Biochemist: The target is a bacterial DUF2203 family protein.

Target sequence: MGEIVFIGKKRRFTLDEAKQLLPTVRRVTERAIKTVEKVRHKRRSTPKIMDGQQYEEATQAVIGTWAEQIERLGCEPKGLWLVDFDYGDGYYCWRYPEIGLDYSHNYDEGFGGREPIN

Starting binder: MTEKEKKWLVDYLRDQFKETKNEKIVDAAIKELVEYVEKKGKPPFYYLGAKLFDLIDDAKEAEQ

Structural biologist: All structures and outcomes here come from computation, not experiment.

Biochemist: Does Y12F make a better binder than the reference, our best design so far and at present the starting one?

Structural biologist: No, it's predicted to be poorer. Y12, in the binder's first helix, rests against target G79 and L82 and hydrogen-bonds to the L80 backbone. Phenylalanine stays beside that stretch but lacks the hydroxyl, and the lost bond probably explains the decline.

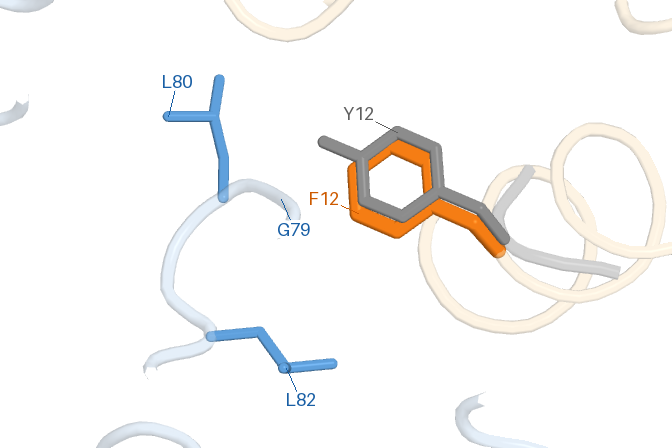
Y12F beside target G79, L80 and L82, with the old side chain gray, the new one orange and target residues blue. Dashes in these pictures mark polar contacts in a single prediction; only those that persist from model to model count as bonds in the text.

Biochemist: What's A50K likely to do to binding?

Structural biologist: Likely diminish it greatly. A50, in the binder's third helix, nestles against target Y55, E56 and T59. Lysine yields no reliable binding arrangement, perhaps because it is too long for the space.

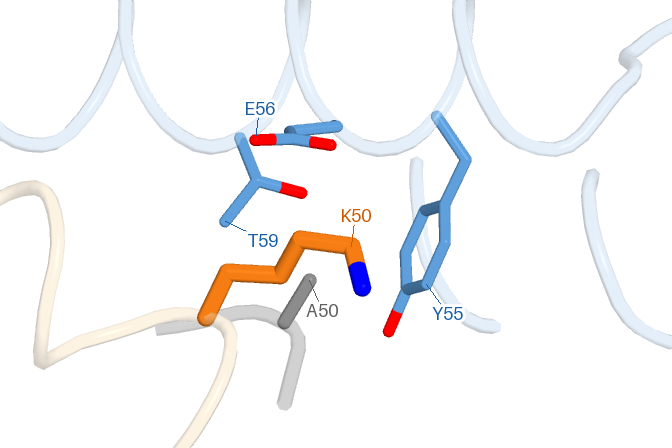
A50K with target Y55, E56 and T59.

Biochemist: Does binding get worse or better with W8K?

Structural biologist: Better, most likely. The first-helix tryptophan lies against target K78 and G110. Lysine hydrogen-bonds to the backbone of target D108 and touches E109 and G110, so a flexible polar side chain seems to suit this acidic loop. Elsewhere, binder D54 gains a hydrogen bond to target Y55. W8K enters the reference.

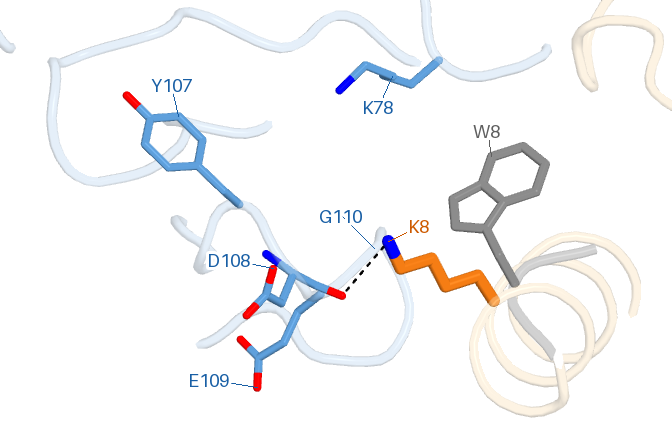
W8K with target K78, D108, E109 and G110.

Biochemist: If the binder also carried D54L, would binding get stronger?

Structural biologist: No, it's predicted to weaken sharply. Leucine touches target Y55 and E56 but cannot make the aspartate's hydrogen bond to Y55. This third-helix position appears to need a polar group.

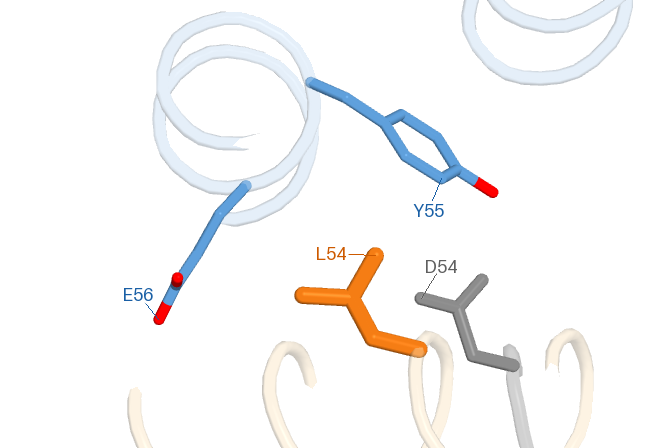
D54L with target Y55 and E56.

Biochemist: Assess whether K4N damages binding.

Structural biologist: It doesn't; predicted binding is stable. Near the binder's N-terminus, lysine and asparagine each just graze target D108, so little seems at stake. The reference keeps K4.

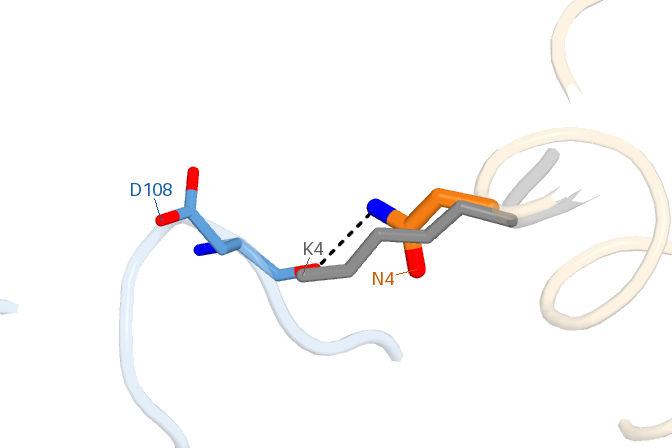
K4N near target D108.

Biochemist: Is binding lost with Y12F, now that K8 is in place?

Structural biologist: Yes, predicted binding declines steeply. The ring keeps its contacts with target G79 and L82, but the hydrogen bond to the L80 backbone goes, which points to the hydroxyl.

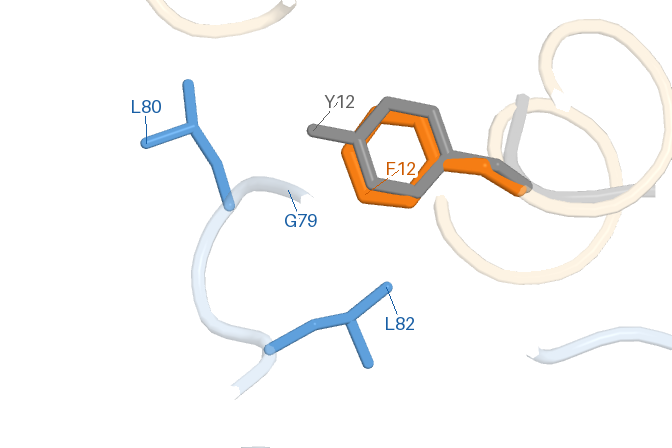
Y12F with target G79, L80 and L82.

Biochemist: Is the F53E version a better binder than the reference?

Structural biologist: No, it's predicted to be far poorer. F53, on the binder's third helix, sits among target V36, R40, T59 and L80. With glutamate, no dependable complex emerges. Burying a charge in this largely nonpolar pocket is probably costly, even with an arginine nearby.

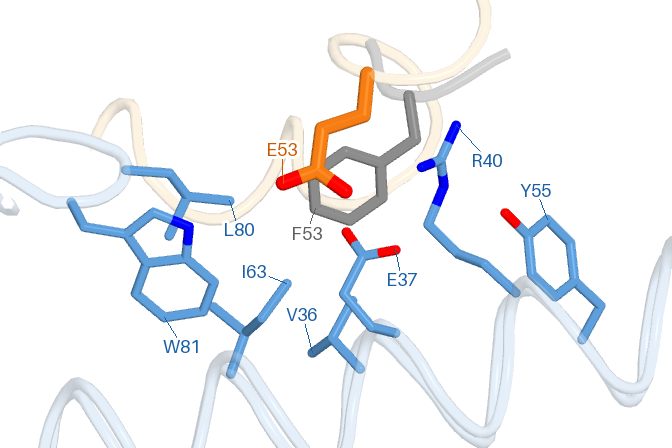
F53E with target V36, R40, L80 and W81.

Biochemist: What's A50L likely to do?

Structural biologist: Likely weaken binding severely. Alanine's close fit against target Y55, E56 and T59 gives way to a placement too uncertain to interpret. Leucine is uncharged, so bulk looks like the trouble it shares with lysine.

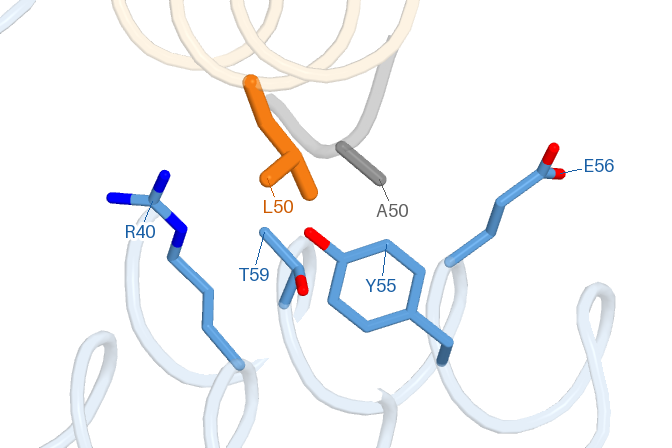
A50L laid onto the earlier design's pose, with target R40, Y55, E56 and T59.

Biochemist: Does binding get worse or better with Y47K?

Structural biologist: Better, most likely. Tyrosine and lysine both lie against target Q60 from the binder's third helix, so the contacts don't explain the gain. The reference now carries W8K/Y47K.

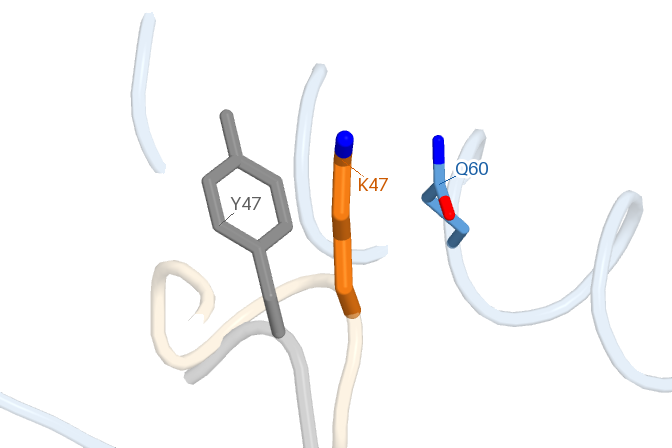
Y47K beside target Q60.

Biochemist: If this reference carried A50L, would binding get stronger?

Structural biologist: No, it's expected to weaken greatly. The binder shifts, and leucine leaves target Y55 and E56 to lie against R40, T59, I63 and L80. Binder D54 gains a salt bridge to target R40, but binder K8 loses its hold on target D108 and E109. Making room for leucine apparently costs contacts far away.

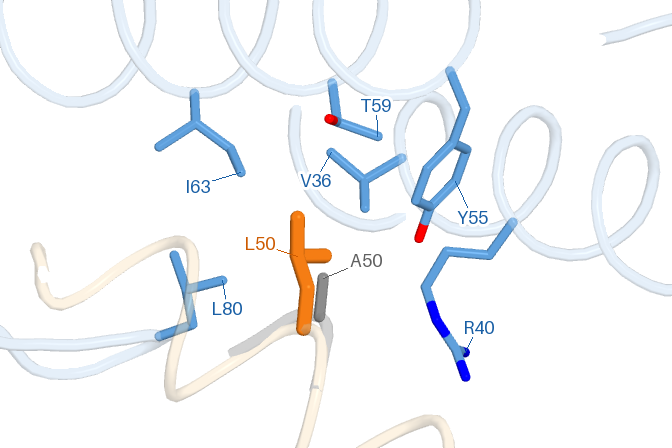
A50L with the old binder laid onto the new pose, showing target R40, T59, I63 and L80.

Biochemist: Assess whether Y12L damages binding.

Structural biologist: It does; predicted binding suffers badly. Leucine touches only target F111, giving up both tyrosine's fit against G79 and L82 and its bond to the L80 backbone. Hydrophobicity alone seems no substitute.

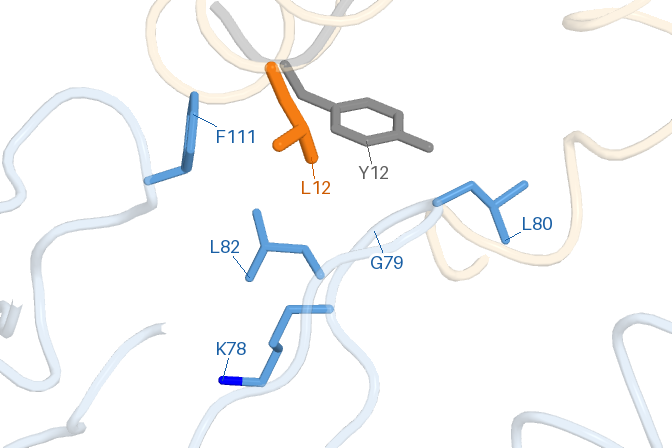
Y12L with target G79, L80, L82 and F111.

Biochemist: Is binding lost with Q16L?

Structural biologist: Yes, it falls heavily in the prediction. Binder Q16, a helical turn beyond Y12, also hydrogen-bonds to the target's L80 backbone. Leucine cannot, and merely brushes L80 and R95, while binder A50 and F53 lose touch with target T59. That backbone seems to need both polar partners.

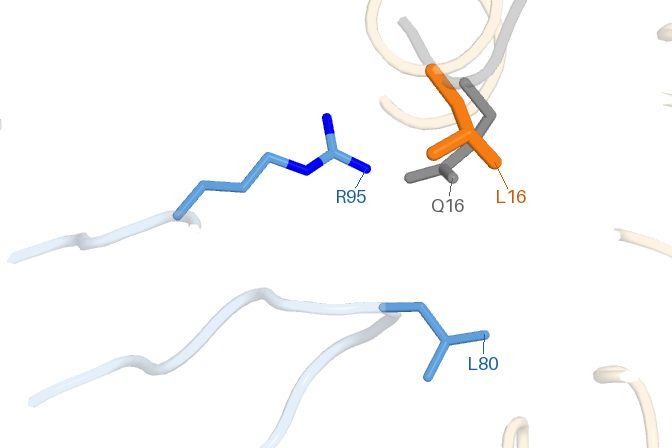
Q16L with target L80 and R95.

Biochemist: Is the K8W version, with the original tryptophan restored, a better binder?

Structural biologist: No, it's predicted to be much poorer. Tryptophan touches target G110 but gives up lysine's bond to the D108 backbone and its contact with E109, in agreement with the earlier trial here.

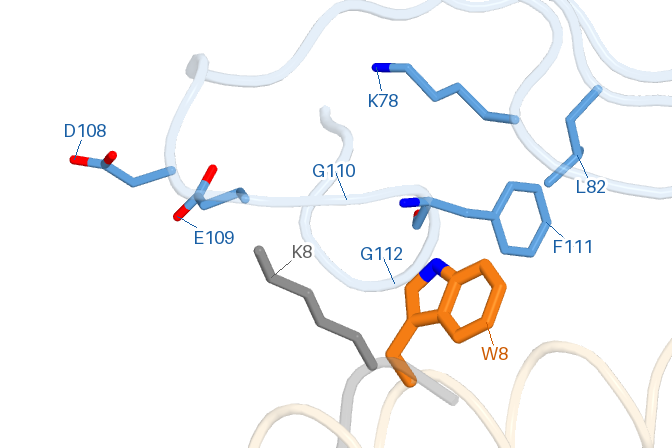
K8W with target D108, E109 and G110.

Biochemist: What's F53M likely to do to binding?

Structural biologist: Likely reduce it a great deal. Methionine keeps target V36 and L80 and reaches I63 and W81, but loses R40 and T59. Binder A50 also parts from target Y55 and E56. A flexible chain may seat the helix less well than a flat ring.

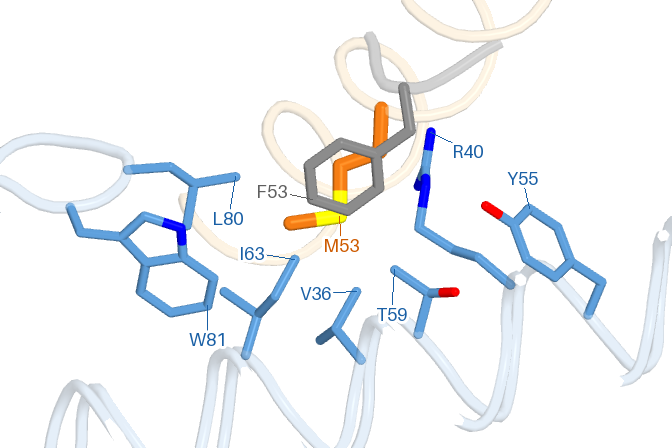
F53M with target V36, R40, T59, I63, L80 and W81.

Biochemist: Does binding get worse or better with A50P?

Structural biologist: Better, most likely. Proline keeps alanine's contacts with target Y55, E56 and T59, adds Q60, and hydrogen-bonds to Y55 through its backbone. Binder F53 now reaches target W81, and binder D54 gains a salt bridge to target R43 and a backbone hydrogen bond to R44. Proline often disrupts helices, but here its compact ring may fit where longer side chains cannot. A50P joins the reference.

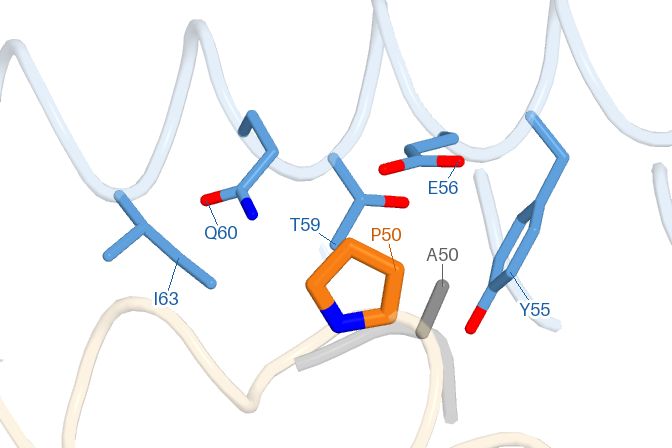
A50P with target Y55, E56, T59 and Q60.

Biochemist: If the binder carried K47F, would binding get stronger?

Structural biologist: No, it's predicted to weaken greatly. In this reference, K47's backbone hydrogen-bonds to target Q60, whereas phenylalanine only leans against it. Binder F45 also replaces Y46 against target W66 and P77, suggesting a local rearrangement. Both aromatics tried at 47 fare worse than lysine.

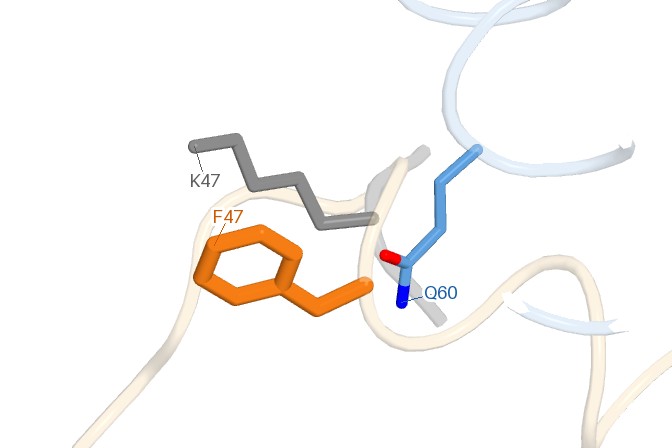
K47F beside target Q60.

Biochemist: Assess whether K8Q damages binding.

Structural biologist: It doesn't; modelled binding holds steady. Glutamine loses touch with target E109 but keeps G110 and the bond to the D108 backbone. That suggests the hydrogen bond matters more than the positive charge. The reference keeps K8.

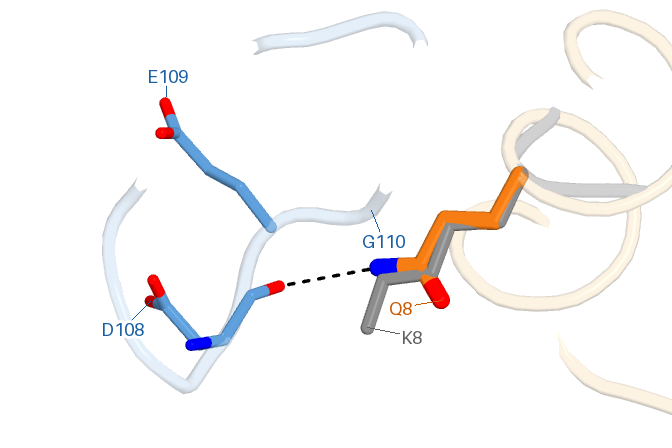
K8Q with target D108, E109 and G110.

Biochemist: Is binding lost with Y12F alongside P50?

Structural biologist: Yes, predicted binding drops sharply. The ring still meets target G79 and L82, but the bond to L80 is gone, and binder F45 displaces Y46 from target W66 and P77. The gains elsewhere don't appear to make the hydroxyl dispensable. Y12 stays.

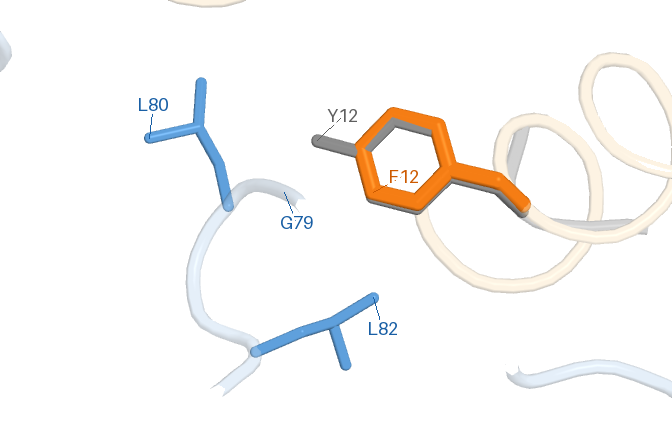
Y12F against target G79, L80 and L82.

Biochemist: Which design comes out best overall?

Structural biologist: The one carrying W8K/Y47K/A50P. It is predicted to bind far better than the starting design, and its interface is modelled with confidence.

Its sequence: MTEKEKKKLVDYLRDQFKETKNEKIVDAAIKELVEYVEKKGKPPFYKLGPKLFDLIDDAKEAEQ

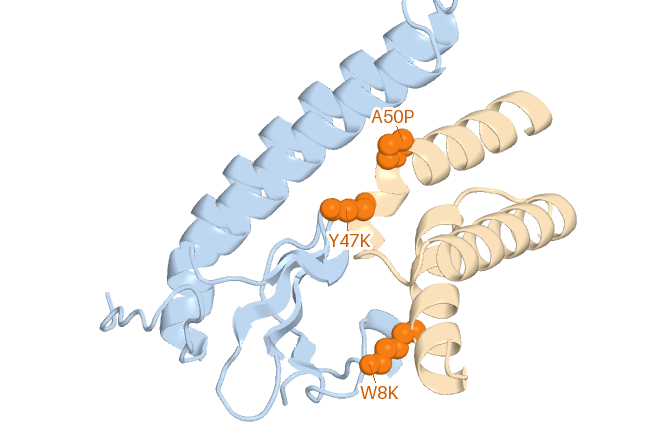
The whole final complex, with the target pale blue, the binder pale orange and the side chains that differ from the start as orange spheres.

Biochemist: So what does this target want from a binder?

Structural biologist: On the binder's first helix, the predictions favor hydrogen bonds to the target's backbone: tyrosine at 12 and glutamine at 16 for L80, and lysine or glutamine at 8 for D108. Binder D15 pairs with target R95, though no trial changes it.

On the third helix, they favor phenylalanine at 53 for the pocket around target V36 and L80, a compact residue at 50 with proline ahead of alanine, lysine at 47 and aspartate at 54. In the best design, binder D54, D57, D58 and E61 form salt bridges with the target's cluster of R40, R43 and R44, and binder Y46 covers the patch around target I63, W66 and P77. Of those binder residues, only D54 is tested.

They disfavor long or bulky side chains at 50, glutamate or methionine at 53, aromatics at 8 or 47, and nonpolar replacements that remove the hydrogen bonds at 12, 16 or 54.